Substitutions in a nanobody designed against an ester cyclase

The target is an ester cyclase from Actinomycetota, or possibly one domain of it: MSEDNKRLVRRALEEMYGQGDVALADEVVHADFVDHEPGHPSGPTGAESVKQTVQRLRSSFGDLRFDVQDEIAEGDKVVQRVIMSGRHTGPLMGSEPTGREFAVRHVYIWRIAEGKIVEHWGIRDDLGHLHQLGLLGASG

The starting nanobody (both chains are numbered sequentially, with no antibody scheme): EVQLVESGGGLVQAGGSLRLSCVASGISFLSSLSAWYRQPPGNERDWVATIDNDHTIYADSVKGRFTVSRDNAKNTLYLQMNSLEPEDTATYYCWDYDGDIWGQGTLVTVSS

A model of the two together, with the target as the first chain:
Amino acid sequence: MSEDNKRLVRRALEEMYGQGDVALADEVVHADFVDHEPGHPSGPTGAESVKQTVQRLRSSFGDLRFDVQDEIAEGDKVVQRVIMSGRHTGPLMGSEPTGREFAVRHVYIWRIAEGKIVEHWGIRDDLGHLHQLGLLGASG
Amino acid sequence: EVQLVESGGGLVQAGGSLRLSCVASGISFLSSLSAWYRQPPGNERDWVATIDNDHTIYADSVKGRFTVSRDNAKNTLYLQMNSLEPEDTATYYCWDYDGDIWGQGTLVTVSS
């Protein structure tokens, strides 16, 4: 159960988010999925919410990769310590892509029910991300 | 659809104050990271201030005069601008990290 949950979220993170396999969302995301991260569009739910998140990330960033550094499962939850890396290859802030690489540290918490992802929490280094891209301060 | 709407701009005398608001709609919450930018007439858009959760950072030109804050219950980002100078004349825009969208802007004119 804990090992099955780890495999599920690892697969979701690496394939669905990292490789852009959005069709996987129909398979692994619970109909009642809730993402507790702020900033999500208020319309889509379940798998559609995940698909839109993946599409948004990949519209700005190429070579997107999620490297799991540590992974702990207990009960119905999996916690991942992750390095999200990529390249600024698409529009962001209405600006031309810079081509700059980034690598930022994130922590994700997933809840699993009925063999599917049903909740998500995250801590992101968004300020560090923008800093690495040169999108803070005087430049822009 | 997701929208940001800035308001609170206007004409103000040098040394005066204004409070700008940016209201988000079509999004559950403003992301943890949001920012203010400004575009002076005939110039490029310049960064003004960023808020990331409890952390705020400011451009050197506005430190000590401007304060960025947020009211999550109202889905609103604020910019309190004090001791305004003519060089602060610009259209002010808000930007939200997760939405990656800009508002339409609100014009601030500071007369000498």

All structures and outcomes here come from computation, and no affinity has been measured.

1. The starting nanobody is the template, and this mutant has methionine in place of Asp52 in CDR2 and isoleucine in place of Tyr97 in CDR3. Asp52 rests against the target's Leu127, while Tyr97 lies on its Asp126 and Leu130 and hydrogen-bonds to its His129. With both substitutions, engagement will likely be severely impaired. No reliable complex emerges. Losing the ring is a plausible cause, but the two effects cannot be separated.

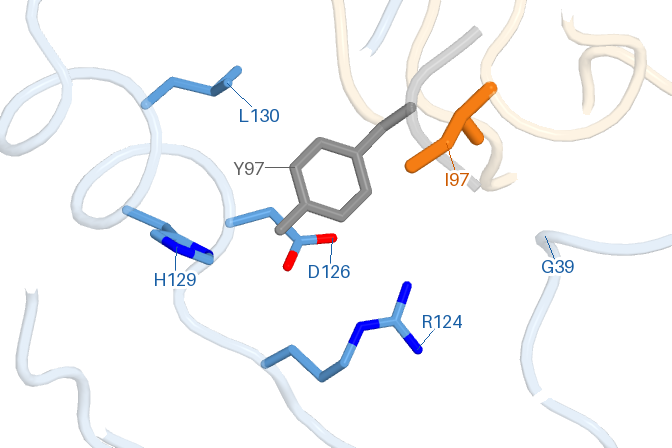
Isoleucine in place of Tyr97 near target Asp126, His129 and Leu130, with the old side chain gray, the new one orange and target residues blue. In every panel, a dashed line is a polar contact in that particular model; only those that persist from model to model count as bonds in the text.

2. Serine goes in place of Thr50, a CDR2 residue that only grazes the target's Leu127 and Leu136. The model suggests that this leaves affinity about where it was. Serine makes the same faint contacts, so the missing methyl probably contributes little. A backbone hydrogen bond between binder Gly26 and target Ser42 also disappears, at no evident cost. The template keeps threonine.

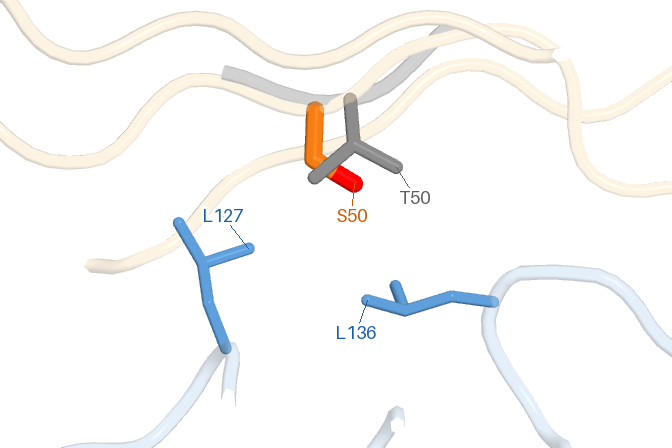
Serine in place of Thr50, with target Leu127 and Leu136.

3. This mutant has phenylalanine in place of Tyr97 and valine in place of Asp98. Tyr97 hydrogen-bonds to the target's His129. Asp98 touches target Gly39, bonds through its backbone to Arg56 and forms a salt bridge with Arg124, but also sits near the negative Asp126. Compared with the template, the mutant shows a predicted gain in affinity, and both substitutions are carried forward. Phe97 fits against target Asp126, His129 and Leu130. Val98 keeps the Gly39 and Arg56 contacts while shedding both the salt bridge and the repulsion. Binder Gly26 and Ile27 lose their contacts with target Ser42 and Gly39. Less polar groups may be cheaper to bury here, though neither substitution can claim the credit alone.

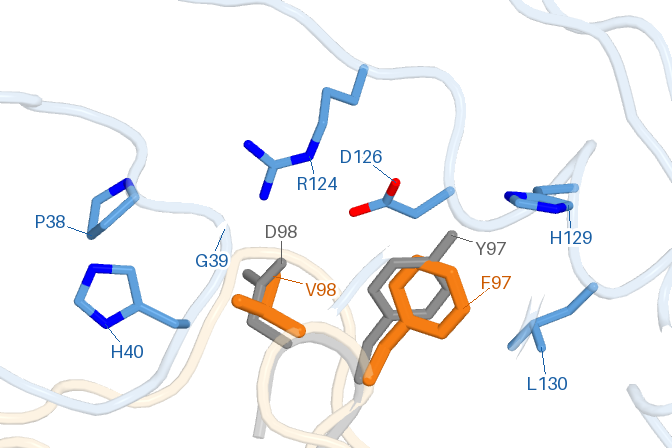
Phenylalanine in place of Tyr97 and valine in place of Asp98, with target Gly39, Arg124, Asp126, His129 and Leu130.

4. Lysine goes in place of Asp52, which lies against the target's Leu127. If the binder takes this on, its engagement will likely be greatly weakened. The model cannot settle on a complex. A long, positive side chain may fit poorly beside that leucine, and aspartate stays.

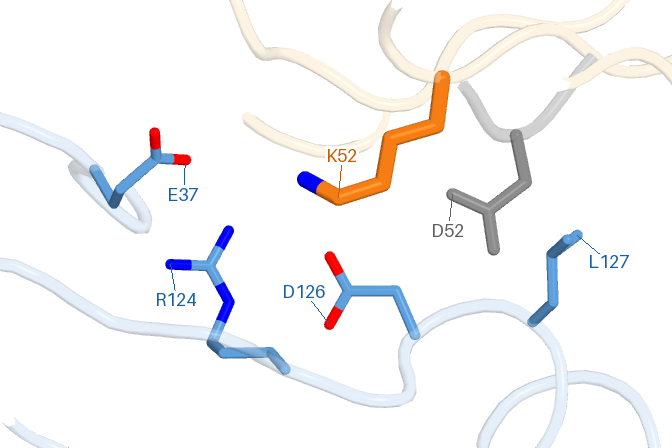
Lysine in place of Asp52, with target Glu37, Arg124, Asp126 and Leu127.

5. Here glutamine stands in place of Ser32 in CDR1, and tyrosine in place of Asp100 in CDR3. Ser32 just brushes the target's Asp126. Asp100 forms a salt bridge with target Arg56, touches Leu92 and hydrogen-bonds to the Met93 backbone. The model suggests that the pair leaves affinity far lower than before, and offers no dependable binding geometry. Giving up the aspartate's polar contacts could explain this, but the glutamine may also contribute.

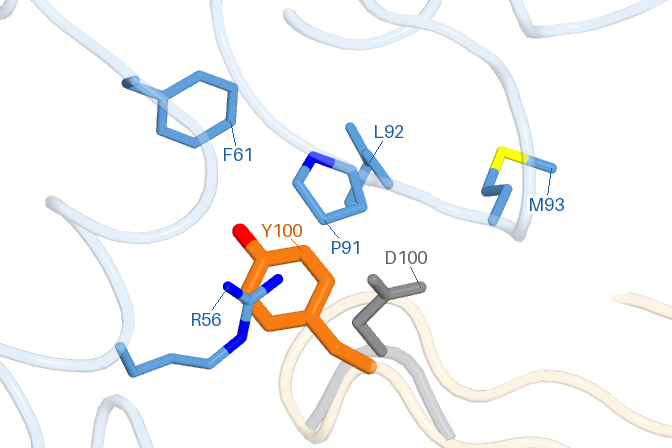
Tyrosine in place of Asp100, overlaid on the template's pose, with target Arg56, Leu92 and Met93.

6. Tryptophan goes in place of Gly99, a CDR3 residue that hardly reaches the target's Pro41 and Arg56. Relative to the template, predicted affinity rises, and this mutant becomes the new template. Trp99 lies against target Pro38, His40, Thr53 and Arg56. Its broad ring probably covers surface that glycine leaves empty, and proline and histidine are both good partners for an aromatic face.

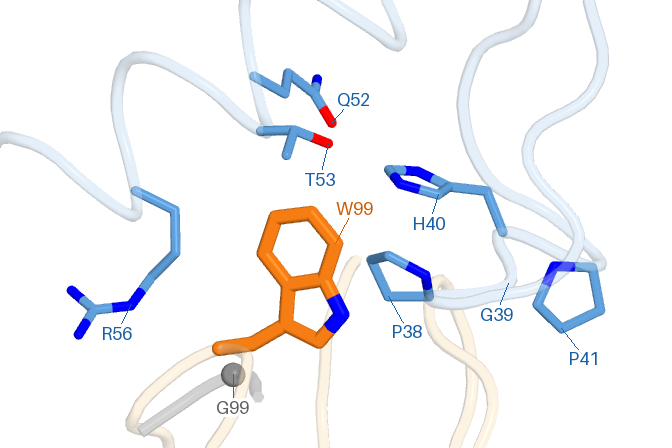
Tryptophan in place of Gly99, with target Pro38, His40, Thr53 and Arg56.

7. The Trp99 template receives lysine in place of Asp52. The aspartate now sits near the target's like-charged Asp126 as well as touching Leu127. With lysine, engagement is expected to be badly impaired, and again no credible complex forms. Reversing the charge looks attractive on paper, but the lysine's length, or the loss of some structural role of the aspartate, may matter more.

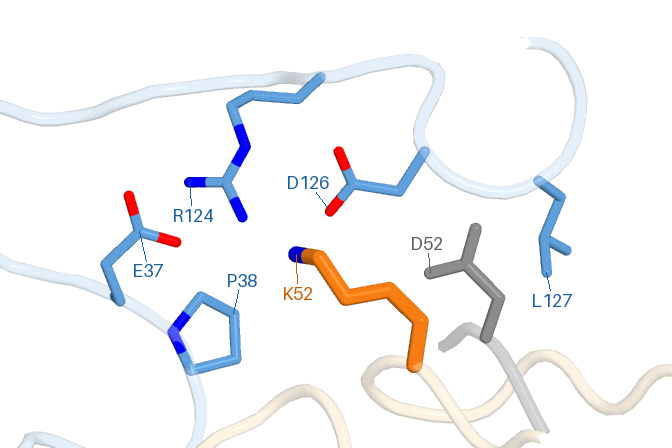
Lysine in place of Asp52, with target Pro38, Arg124, Asp126 and Leu127.

8. Threonine goes in place of Ser28. This CDR1 serine nestles against the target's Gly39 and Pro41, with a backbone-to-backbone hydrogen bond to Gly39. The model puts affinity lower than before. Thr28 loses that bond and only skims target Gly39, His40 and Ser42. Its extra methyl probably keeps the two backbones from approaching closely, and the template retains serine.

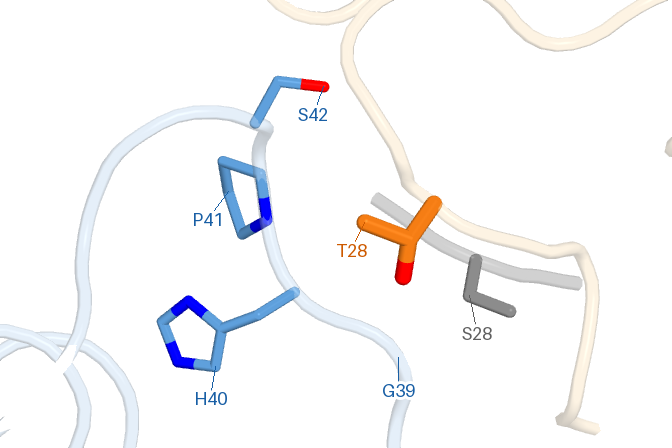
Threonine in place of Ser28, with target Gly39, His40, Pro41 and Ser42.

9. Asparagine goes in place of His55, a CDR2 residue that leans on the target's Leu127. Compared with the template, the mutant shows essentially no change in predicted affinity. Asn55 makes only glancing contact with the leucine, which suggests that the histidine's packing adds little. Histidine stays.

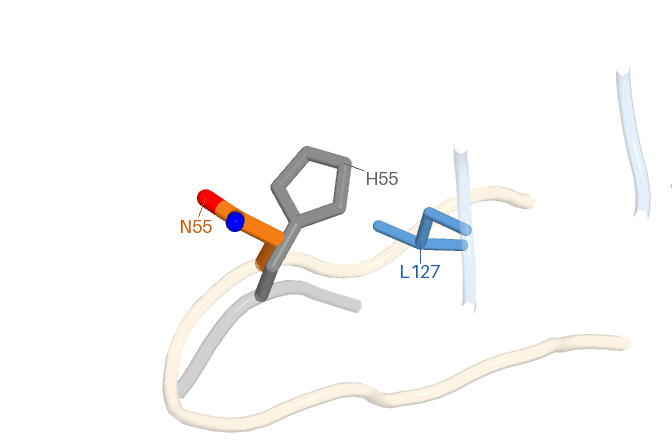
Asparagine in place of His55, with target Leu127.

10. This mutant has threonine in place of His55, the same neighbor of the target's Leu127. If the binder takes it on, engagement will likely be preserved. Thr55 keeps the leucine contact, so this position appears to accept several shapes without rewarding any of them. The template is unchanged.

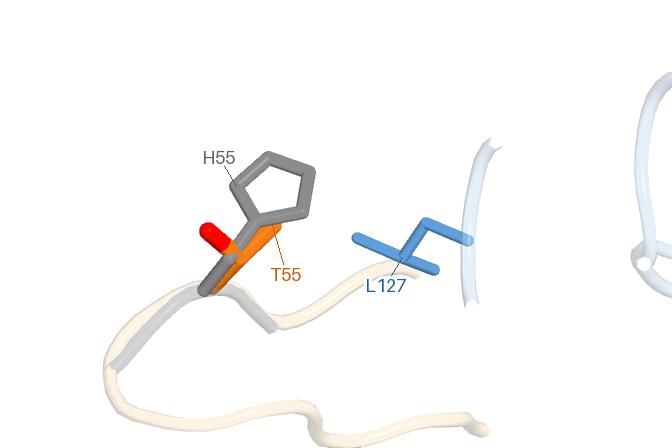
Threonine in place of His55, with target Leu127.

11. Aspartate goes in place of Ser32, which in this template lightly touches the target's Arg124. The model suggests that this leaves affinity much lower than before. Asp32 ends up near the negative target Glu37, and binder Ser31 loses both its Glu37 contact and its backbone hydrogen bond to target Arg124. Binder Ile57 gains a contact with target Leu127. In this setting, charge repulsion probably displaces CDR1.

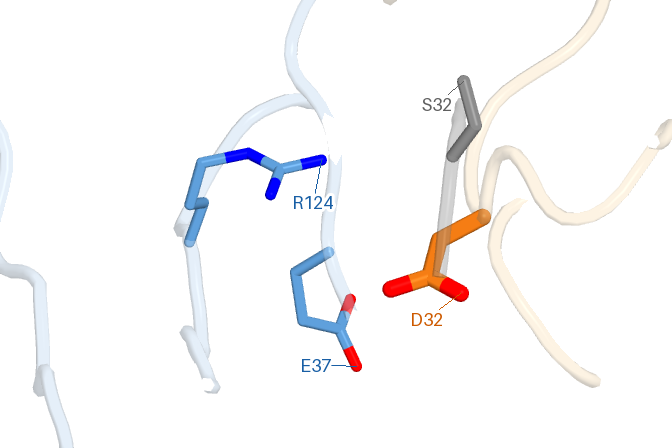
Aspartate in place of Ser32, with target Glu37 and Arg124.

12. Valine goes in place of Leu33, the CDR1 residue lying across the target's Asp126, Leu127 and Leu130. Against the template, predicted affinity is about level. The shorter Val33 still touches Asp126 and Leu127 but no longer reaches Leu130. Binder Asp52 also ceases to sit near target Asp126, which may offset the lost packing. Leucine is retained.

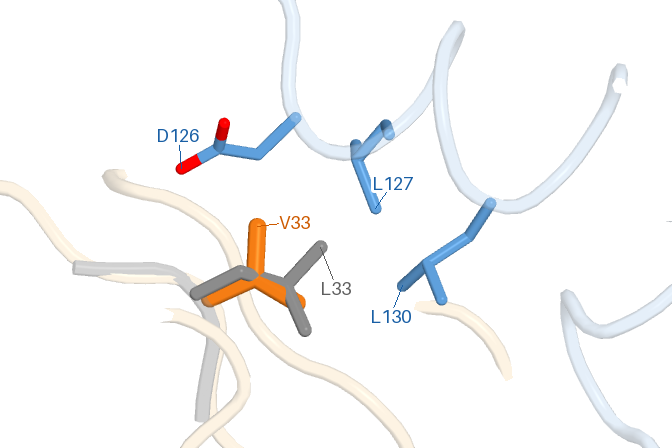
Valine in place of Leu33, with target Asp126, Leu127 and Leu130.

13. Leucine goes in place of Ser28, which is backbone-bonded to the target's Gly39 and touches Pro41. With this substitution, engagement will likely be sharply reduced. Leu28 keeps only Pro41, and binder Ser31 loses its hold on target Glu37 and Arg124. New contacts from binder Ile27, Asp52 and Trp99 do not compensate. As with threonine, added bulk seems to push CDR1 off the target's backbone.

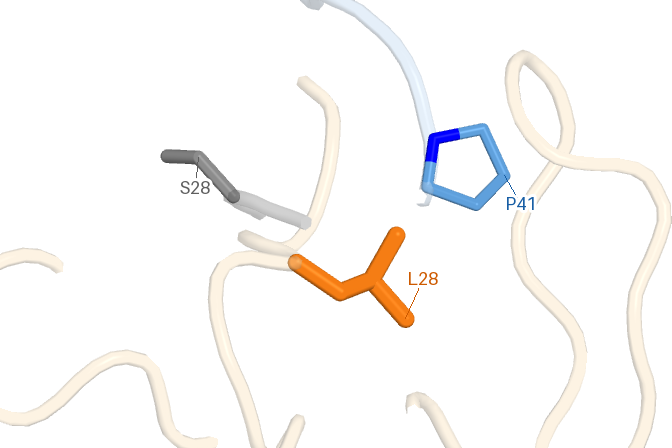
Leucine in place of Ser28 beside target Pro41, with the old binder overlaid on the new pose.

14. Leucine goes in place of Phe97, whose ring contacts the target's Leu92, Asp126, His129 and Leu130. The modelled affinity falls far below the template's. Leu97 holds Asp126 and Leu130 but misses Leu92 and His129. Binder Ser31 and Asp52 lose contacts too, while Tyr37, Trp47 and Ile57 gain some, suggesting that the whole nanobody shifts. A flat ring apparently spans this site in a way a branched chain cannot.

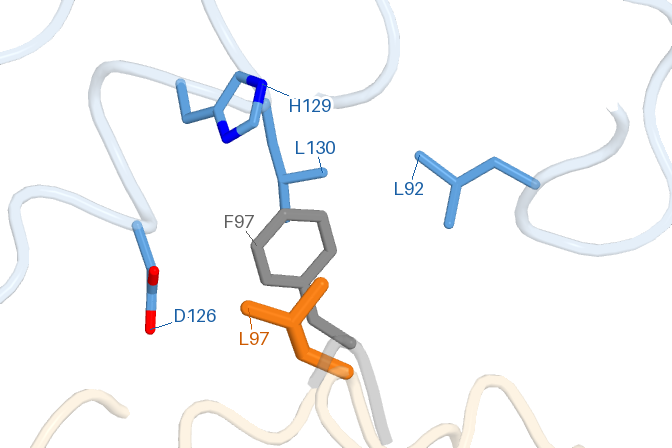
Leucine in place of Phe97, with target Leu92, Asp126, His129 and Leu130.

15. This CDR1 mutant has glycine in place of Ser31, aspartate in place of Ser32 and threonine in place of Ser34. Ser31 touches the target's Glu37 and bonds through its backbone to Arg124, Ser32 grazes Arg124, and Ser34 has no consistent contact. Compared with the template, the mutant shows a predicted gain in affinity, and all three substitutions are carried forward. Gly31 keeps the backbone bond, Asp32 forms a salt bridge with target Arg124, and Thr34 stays clear of the target. Binder Ile27 also reaches target His40, and binder Asp52 is no longer near target Asp126. Since Asp32 alone fares poorly in mutant 11, one or both companions must matter. Glycine's flexibility may let the aspartate face Arg124 instead of Glu37, but a role for Thr34 cannot be excluded.

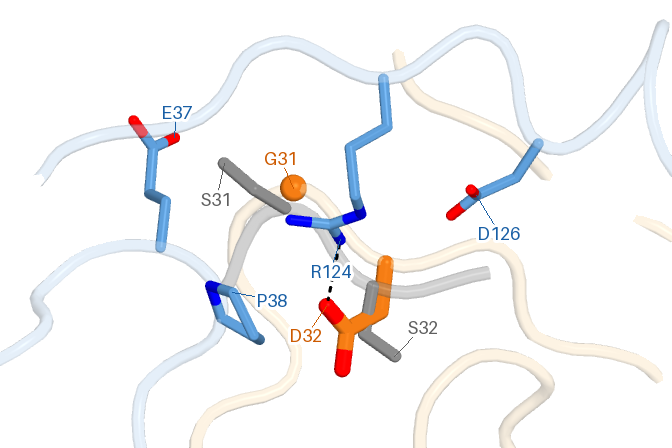
Glycine in place of Ser31 and aspartate in place of Ser32, with target Glu37, Pro38, Arg124 and Asp126.

16. The new template receives glutamine in place of Ser28 and leucine in place of Phe97. Ser28 is backbone-bonded to the target's Gly39, and Phe97 spans its Leu92, Asp126, His129 and Leu130. With both substitutions, engagement will likely be heavily impaired. Gln28 has no lasting contact, and Leu97 again misses Leu92 and His129. Binder Gly31 and Asp32 release target Arg124, and binder Ile27 leaves target His40. The leucine is costly by itself in mutant 14, so the glutamine's share is uncertain.

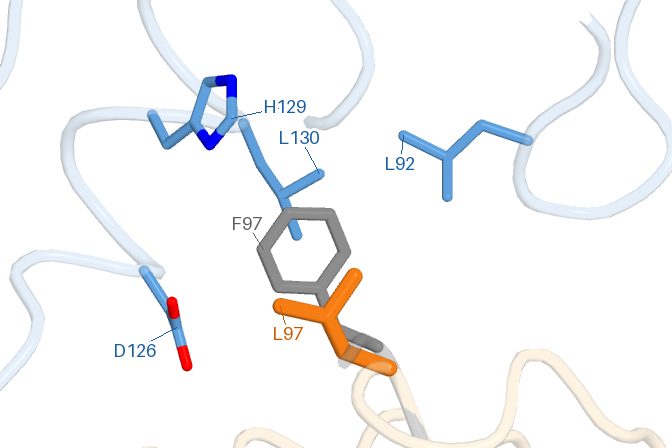
Leucine in place of Phe97, shown with Leu92, Asp126, His129 and Leu130 of the target.

17. This mutant combines threonine in place of Ser28 with lysine in place of Asp52. Ser28 sits against the target's Gly39, and Asp52 now hydrogen-bonds to the backbone of its Leu127. The model suggests that affinity ends up far lower than before, and finds no convincing complex. Each substitution is unfavorable alone in earlier templates, so both may contribute.

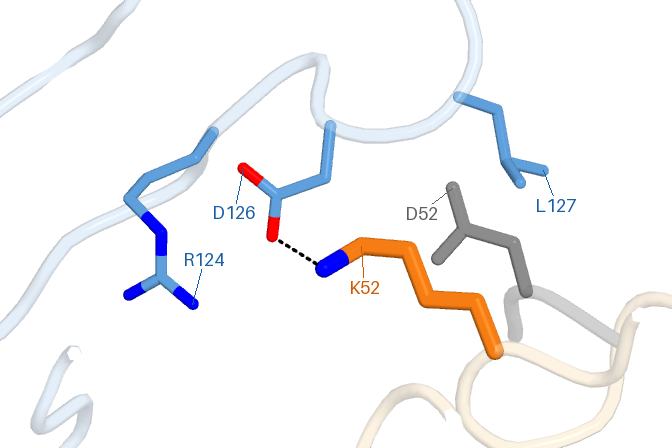
Lysine in place of Asp52, with target Arg124, Asp126 and Leu127.

18. Methionine goes in place of Phe97, the ring set among the target's Leu92, Asp126, His129 and Leu130. Compared with the template, the mutant shows a large predicted loss of affinity. There is no trustworthy complex to inspect. Taken with leucine, the result suggests that hydrophobicity is insufficient here without a rigid aromatic face.

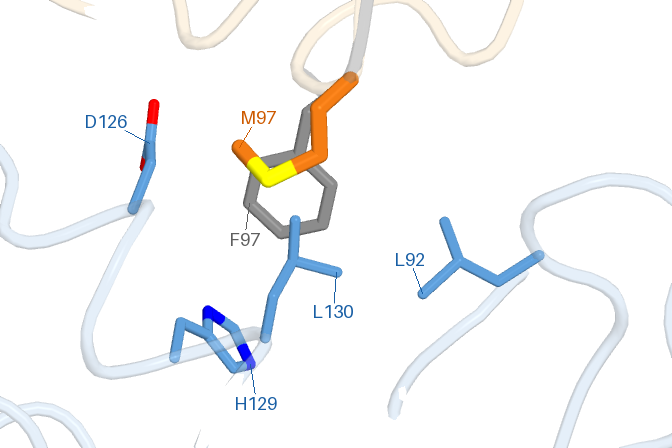
Methionine in place of Phe97, overlaid on the template's pose, with target Leu92, Asp126, His129 and Leu130.

The best design overall is mutant 15, carrying Gly31, Asp32, Thr34, Phe97, Val98 and Trp99. It is predicted to bind far better than the starting nanobody, with a confidently modelled interface.

Its sequence: EVQLVESGGGLVQAGGSLRLSCVASGISFLGDLTAWYRQPPGNERDWVATIDNDHTIYADSVKGRFTVSRDNAKNTLYLQMNSLEPEDTATYYCWDFVWDIWGQGTLVTVSS

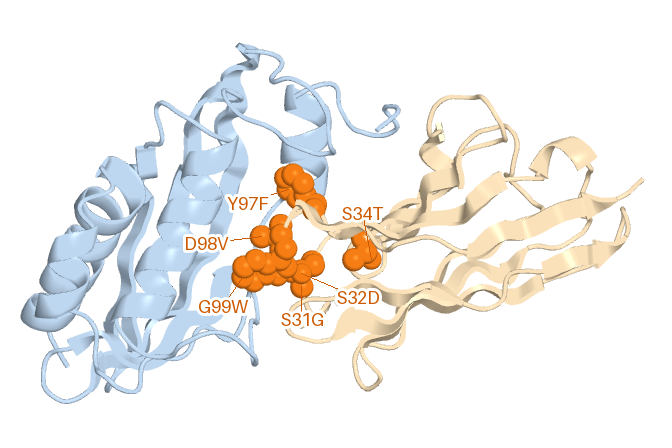
The final complex, with the target pale blue, the binder pale orange and side chains that differ from the start as orange spheres.

For this target, the predictions favor aromatic rings at two CDR3 positions: phenylalanine at 97, among target Leu92, His129 and Leu130, and tryptophan at 99, against target Pro38 and His40. Neutral valine suits position 98, though it is tested only alongside Phe97. Binder Asp100 bonds to the target's Met93 backbone, and framework Tyr37 and Trp102 join Trp95 around that methionine.

In CDR1, the predictions favor a small serine at 28, where the backbone meets target Gly39, and aspartate at 32 facing target Arg124, provided it comes with the Gly31 and Thr34 pair. Leucine or valine serves at 33. In CDR2, aspartate is preferred at 52 beside target Leu127, while 50 and 55 tolerate the modest changes tried.

The changes to avoid, on these predictions, are a non-aromatic residue at 97, extra bulk at 28, lysine at 52, and a negative charge left facing the target's Glu37.